# Mutations in a minibinder against streptococcal acyl carrier protein

The target is acyl carrier protein from Streptococcus.

Target sequence: MIFNKMAEVVRGQVKNPDLTLTTSMDIQKDLGLDSIELVELIIDLEEAFQLSIPDEDVEDLASLGELADYLNNRIN

Starting binder sequence: SFFFENASLSTQKSFLKAGRRYARKYFGVESKEVSDNASMTERDGKLIIDVRHEGHLLRLILDLKTMIVTVLFDGKVVDRFKLQVN

Co-folded model of the target and the binder:
Amino acid sequence: MIFNKMAEVVRGQVKNPDLTLTTSMDIQKDLGLDSIELVELIIDLEEAFQLSIPDEDVEDLASLGELADYLNNRIN
Amino acid sequence: SFFFENASLSTQKSFLKAGRRYARKYFGVESKEVSDNASMTERDGKLIIDVRHEGHLLRLILDLKTMIVTVLFDGKVVDRFKLQVN
């Protein structure tokens, strides 16, 4: 559920429609997003989940799986 | 450093949100169209967002020392405000 909601937001930024989003994917390296698109992804996640993500928390998140776990912990 | 050496992610997020608001105001474009037609760069203690649309240029310049944003439309200053960072 959380991974699917997160993935929907990620797909809003991703250019390759054939890219299968997996928990092991690196947020900065594997999504094909430039720096402005990565910042927009963070903004879009904050809006979708109705929360603020501190800078230091983002720095600790490397994979989509870690991001999904983080978001789950923030809302539960 | 995440994305730019001299600006926190929180500053970058707040500044991009301002860029989205001005792009909507001047061009009527949706937030996602901003990413396809915009750049954000850092130079000389400033962040700069340029949004190009239909032969026009919207530019926002954030001074990282004062946190004041200057907004230019086709080279003419149309607004100035202090950036609010959450």

All structures and outcomes described here are predictions from a model, and none has been checked by experiment.

Round 1 changes phenylalanine 3 to methionine in the binder's opening loop, and predicted binding stays about the same. Phe3 rests against target Ser35, Leu38 and Val39. Met3 keeps the first two but misses Val39, while binder Lys13 loses touch with target Ile42. A long, flexible, nonpolar side chain seems an adequate substitute for the ring, but the starting design remains the baseline.

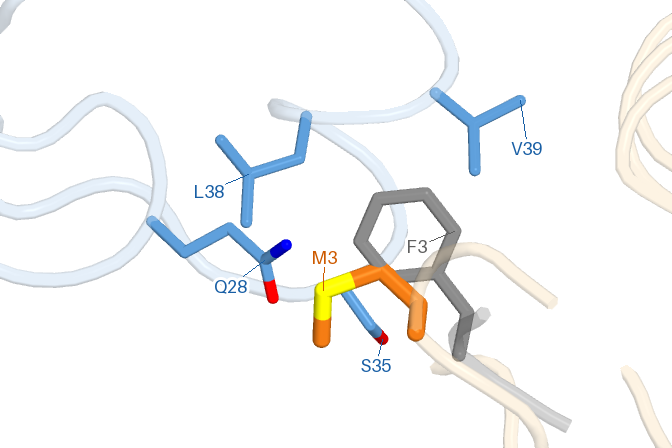
Phenylalanine 3 to methionine, with the old side chain gray, the new one orange, and target Gln28, Ser35, Leu38 and Val39 blue. The close-ups each come from a single predicted structure, whose polar contacts are dashed; some don't hold up in repeat predictions, and the text doesn't count them.

Round 2 changes lysine 13 to phenylalanine in the binder's first helix, and predicted affinity is far lower. Lys13 lies against target Ile42, Ile43 and Glu46, forms a salt bridge with Glu46, and hydrogen bonds to the backbone of Ile53. The variant cannot be placed reliably on the target, so its contacts are unknown. A phenyl ring offers neither a charge nor a hydrogen bond donor, which may explain the loss.

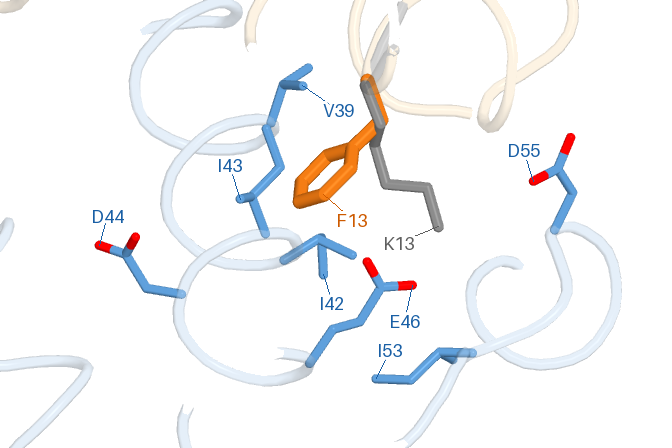
Lysine 13 to phenylalanine, overlaid on the earlier pose near target Ile42, Ile43, Glu46 and Ile53.

In round 3, binder lysine 13 to aspartate is predicted to be very harmful. Again, no dependable bound arrangement emerges. Aspartate would put a short, negative side chain where lysine pairs with target Glu46, plausibly turning attraction into repulsion.

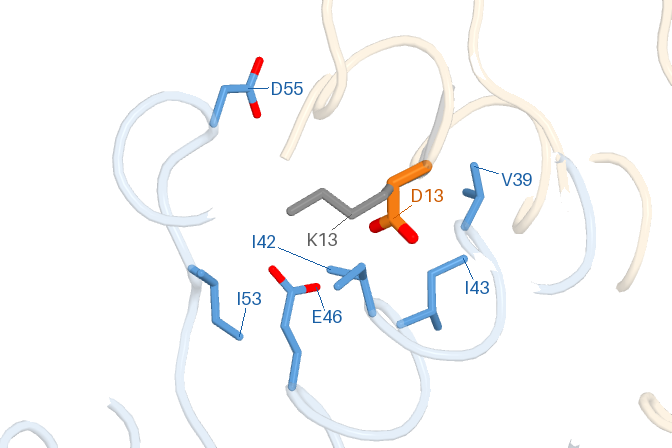
Lysine 13 to aspartate, overlaid on the earlier pose near target Ile43, Glu46 and Asp55.

Round 4 changes phenylalanine 2 to arginine in the opening loop, and the design is predicted to bind better. Phe2 leans on target Gln28 and Val58. Arg2 stays against Gln28 and adds hydrogen bonds, one through its own backbone to target Ser35 and others to the backbone of target Val58 and Leu61. Binder Phe3 also gains contact with Val58. Arginine's long reach and hydrogen bond donors probably let it use backbone oxygens that the ring cannot. This design becomes the baseline.

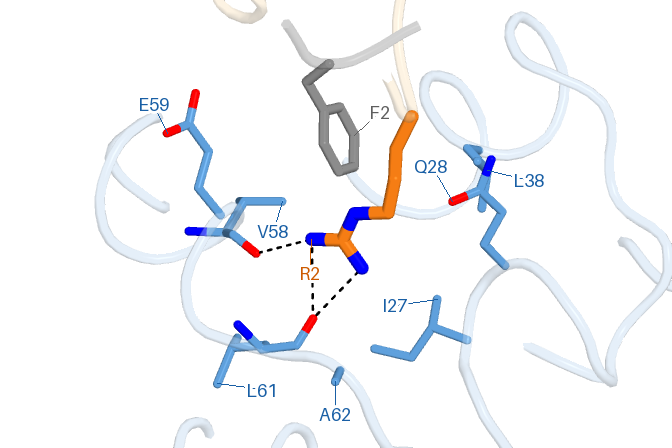
Phenylalanine 2 to arginine, with the old binder overlaid on the new pose near target Gln28, Val58 and Leu61.

Round 5 combines phenylalanine 3 to tyrosine with serine 10 to glutamate, giving a far poorer predicted binder. In the baseline, Phe3 sits on target Leu38, Val39 and Val58, while Ser10, in the first helix, hydrogen bonds to target Asp55 through both backbone and side chain. The variant has no trustworthy placement. A hydroxyl on a nonpolar patch and a negative charge beside Asp55 could each be costly, but their effects cannot be separated here.

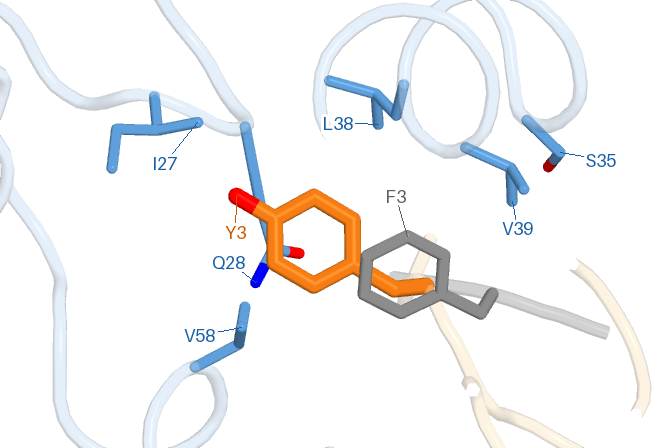
Phenylalanine 3 to tyrosine, beside target Leu38, Val39 and Val58.

With binder phenylalanine 3 to leucine in round 6, predicted binding is weaker. Leu3 keeps target Leu38 and Val39 but trades Val58 for Ser35, and binder Leu9 loses contact with target Val39. Being hydrophobic is apparently not enough, and the branched leucine may lack the reach of phenylalanine or methionine.

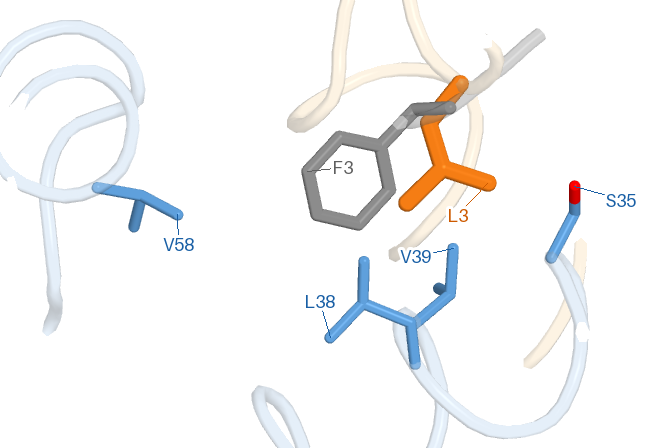
Phenylalanine 3 to leucine, beside target Ser35, Leu38, Val39 and Val58.

Round 7 changes binder phenylalanine 3 to histidine and is predicted to be harmful. His3 only grazes target Ser35, giving up Leu38, Val39 and Val58, and binder Met40 comes away from target Ile36. The smaller, more polar ring seems a poor match for this nonpolar patch.

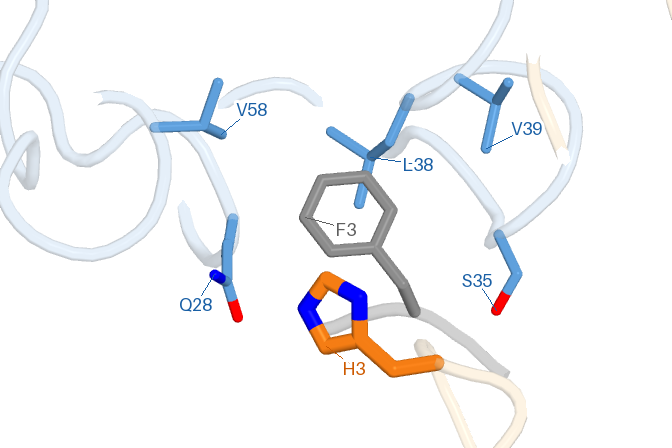
Phenylalanine 3 to histidine, with target Ser35, Leu38, Val39 and Val58.

Round 8 pairs arginine 2 to threonine with leucine 9 to phenylalanine, and predicted affinity is lower. Thr2 touches target Ser35 and Leu38 but makes none of arginine's hydrogen bonds. In the first helix, Phe9 keeps leucine's contacts with target Val39, Asp55 and Val58 and adds Ile42, yet loses the backbone hydrogen bond to Asp55. Binder Gln12 also leaves target Val39. The lost hydrogen bonds may outweigh the extra packing, though either mutation could be responsible.

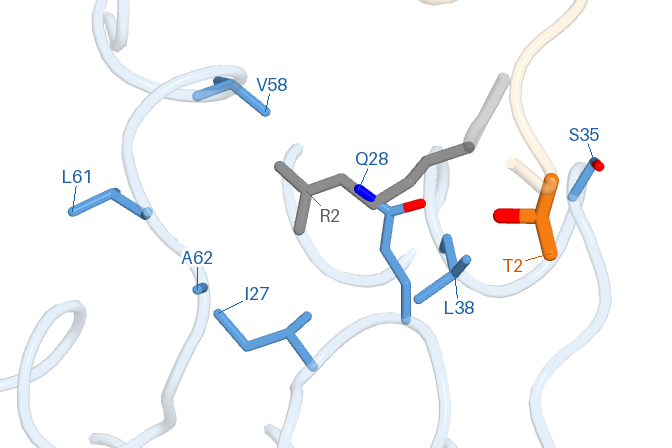
Arginine 2 to threonine, near target Gln28, Ser35, Leu38, Val58 and Leu61.

In round 9, the design with arginine 2 to isoleucine and leucine 16 to histidine is predicted to bind worse. Ile2 retains only the contact with target Gln28. His16, in the first helix, covers target Ile36, Val39, Glu40 and Ile43 as leucine does, and adds a hydrogen bond to Glu40. Binder Arg20 gains a salt bridge with target Glu47, but binder Phe3 and Gln12 lose target Val58 and Val39, respectively. The new polar contacts apparently do not make up for what the pair gives away.

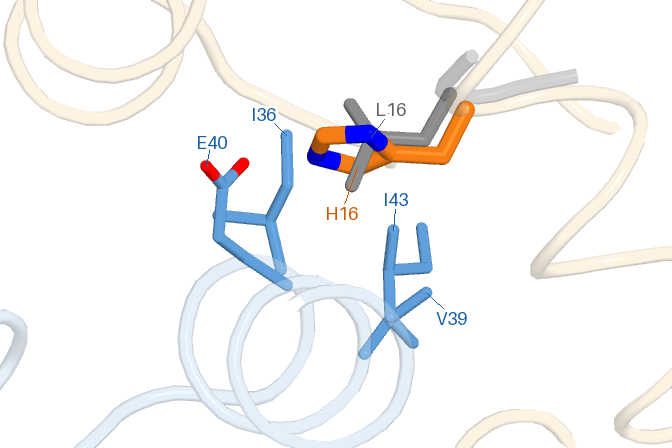
Leucine 16 to histidine, among target Ile36, Val39, Glu40 and Ile43.

Round 10 changes lysine 13 to isoleucine, and predicted binding is weaker. The binder shifts, with Ile13 meeting target Val39, Asp55 and Val58 instead of Ile42, Ile43, Glu46 and Ile53. Binder Arg2 loses target Gln28 and Ser35, which binder Phe3 picks up while leaving Val39, and binder Ser10 settles against target Asp55. Every replacement of Lys13 so far removes its charged tip, which suggests that this group helps position the helix.

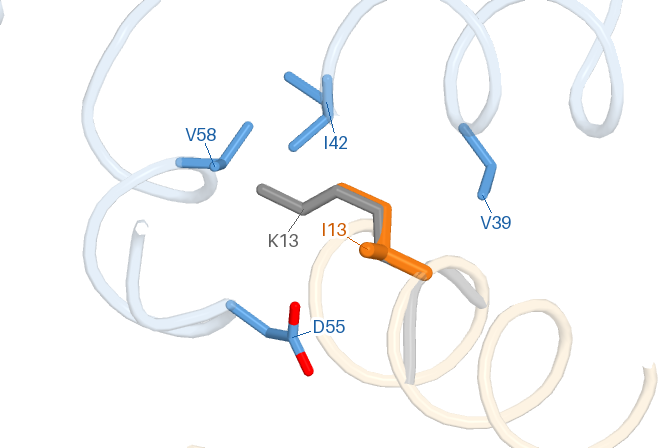
Lysine 13 to isoleucine, with the old binder overlaid on the new pose near target Val39, Ile42, Asp55 and Val58.

In round 11, lysine 17 to arginine, one turn further along the binder's helix, is predicted to be helpful. Lys17 only rests on target Ile43, whereas Arg17 keeps that contact and forms a salt bridge with target Glu46. Both residues are positive, so the gain probably comes from arginine's longer reach and broader charged group. Arg17 joins Arg2 in the baseline.

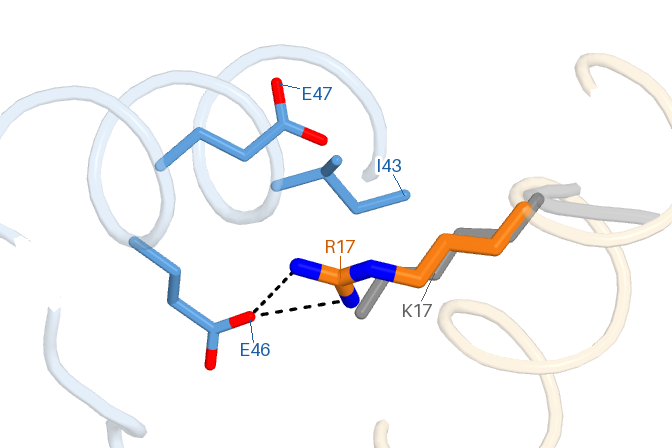
Lysine 17 to arginine, beside target Ile43, Glu46 and Glu47.

Round 12 changes phenylalanine 3 to asparagine, producing a poorer predicted binder. Asn3 makes no lasting contact where the ring covers target Leu38, Val39 and Val58, and binder Arg2 loses its hydrogen bond to target Leu61. As with histidine, a smaller polar side chain seems unable to hold this patch.

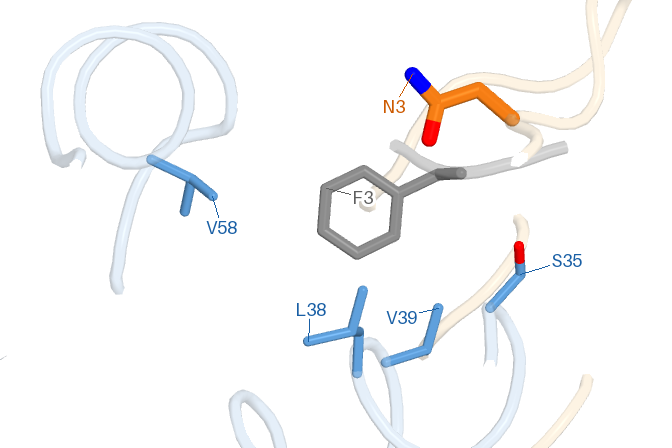
Phenylalanine 3 to asparagine, near target Ser35, Leu38, Val39 and Val58.

Round 13 combines leucine 16 to asparagine with alanine 38 to isoleucine, and predicted affinity is lower. Asn16 keeps target Ile43 but loses Ile36, Val39 and Glu40. In the binder's first strand, Ile38 presses on target Ile36, which alanine only brushes. The hydrogen bond from binder Ser35 to target Glu40 disappears. Reduced nonpolar cover at position 16 is a plausible cause, although neither mutation is tested alone.

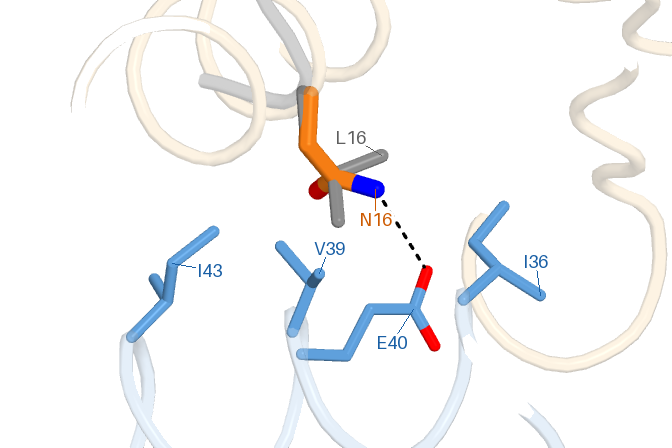
Leucine 16 to asparagine, among target Ile36, Val39, Glu40 and Ile43.

In round 14, binder arginine 2 to leucine is predicted to be harmful. Leu2 touches only target Glu59, giving up the packing against Gln28 and Leu38 and the hydrogen bonds to Ser35, Val58 and Leu61. Binder Phe3 also loses target Val58. This single mutation supports the idea that position 2 benefits from hydrogen bonding more than from nonpolar bulk.

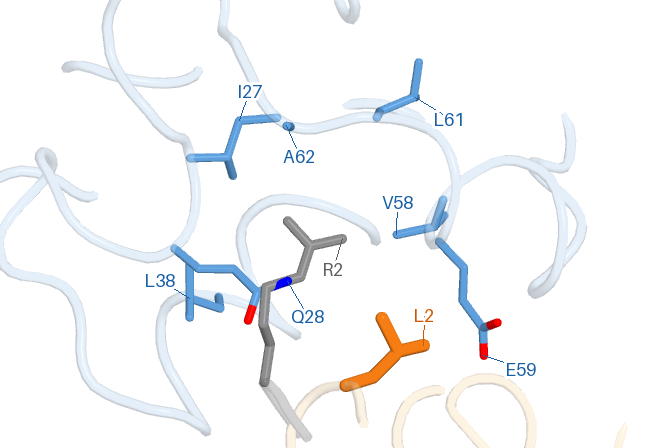
Arginine 2 to leucine, near target Gln28, Val58, Glu59 and Leu61.

Round 15 pairs leucine 16 to valine with serine 31 to leucine, and predicted binding is stronger. Val16 still covers target Ile36, Val39, Glu40 and Ile43. Ser31, in a binder loop, has no stable partner, whereas Leu31 lies against target Ile36 and Glu40. Binder Lys32 gains a salt bridge with target Asp44, and binder Lys13 and Arg20 gain contact with target Val39 and Ile43, respectively. Hydrogen bonds from binder Arg2 to target Leu61 and from binder Ser35 to target Glu40 are lost. A wider interface may explain the gain, but the credit belongs to the pair, and both mutations enter the baseline.

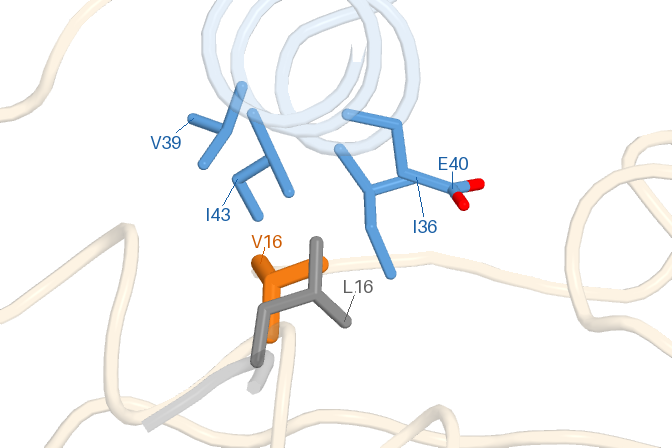
Leucine 16 to valine, among target Ile36, Val39, Glu40 and Ile43.

With leucine 9 to lysine and alanine 38 to glycine in round 16, the design is predicted to bind far worse. Lys9 keeps leucine's contacts with target Asp55 and Val58, including the backbone hydrogen bond, and adds a salt bridge with Glu59. Gly38 loses only faint contact with target Asp34 and Ile36. These contacts do not explain so large a drop. Glycine might destabilize the binder's strand, but that is conjecture.

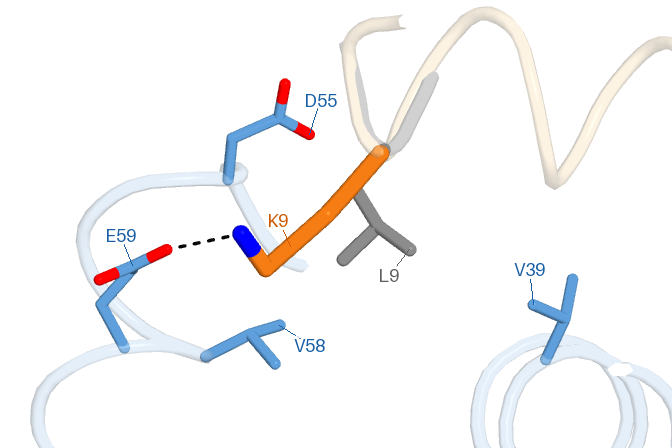
Leucine 9 to lysine, beside target Val39, Asp55, Val58 and Glu59.

Round 17 combines serine 1 to histidine with arginine 20 to lysine, and predicted affinity is lower. Either residue at the binder's tip only skims target Gln28. In the first helix, Arg20 forms salt bridges with target Glu40 and Asp44 and rests on Ile43, while Lys20 engages only Glu40. Lysine's compact charged group may be less able to span both acids, though the first mutation could also contribute.

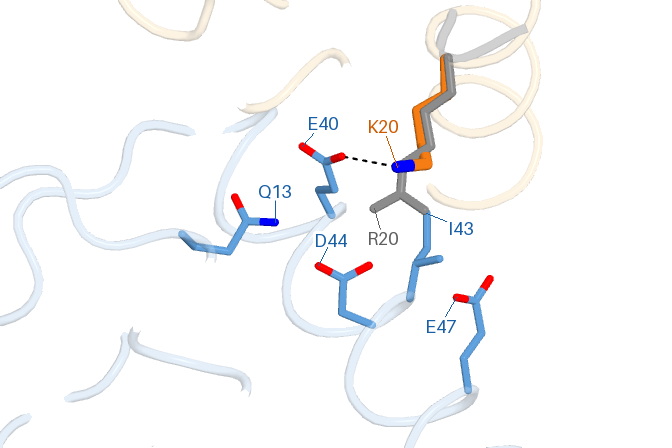
Arginine 20 to lysine, beside target Glu40, Ile43 and Asp44.

The best design overall is that of round 15, which carries phenylalanine 2 to arginine, leucine 16 to valine, lysine 17 to arginine and serine 31 to leucine. It is predicted to bind far better than the start, and its interface is modelled with confidence.

Final binder sequence: SRFFENASLSTQKSFVRAGRRYARKYFGVELKEVSDNASMTERDGKLIIDVRHEGHLLRLILDLKTMIVTVLFDGKVVDRFKLQVN

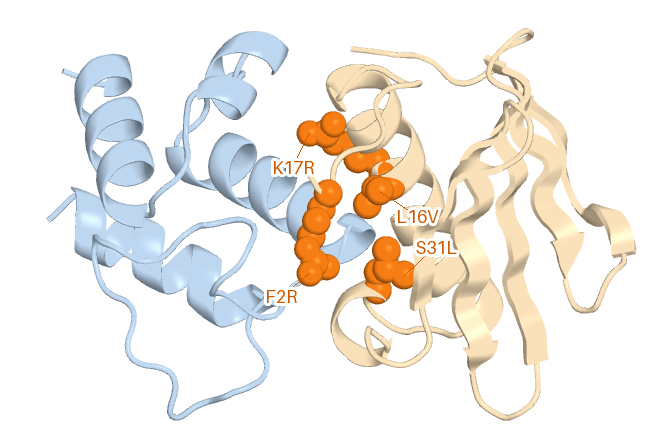
The final complex, with the target pale blue, the binder pale orange and the side chains that differ from the start as orange spheres.

The predictions favor a binder that covers the target's exposed nonpolar residues and meets the neighboring acids with long, positive side chains. Binder Lys13 and Arg17 pair with target Glu46, Arg20 spans target Glu40 and Asp44, and binder Lys32 also reaches Asp44. Position 13 is especially sensitive, with aromatic, acidic and branched nonpolar replacements all disfavored.

For nonpolar cover, the predictions favor phenylalanine at binder position 3, over target Leu38, Val39 and Val58. Methionine is tolerated in the starting design, but leucine, histidine and asparagine are best avoided. Binder Val16 and Leu31 are favored as a pair around target Ile36. Binder position 2 does best with arginine, which hydrogen bonds to the target backbone, although its partner varies between models and is target Leu33 in the final one. Binder Leu9 and Ser10 hold target Asp55 and are worth keeping, as are binder Arg20 and Ala38, with the caution that the evidence against changing these residues comes only from paired mutations.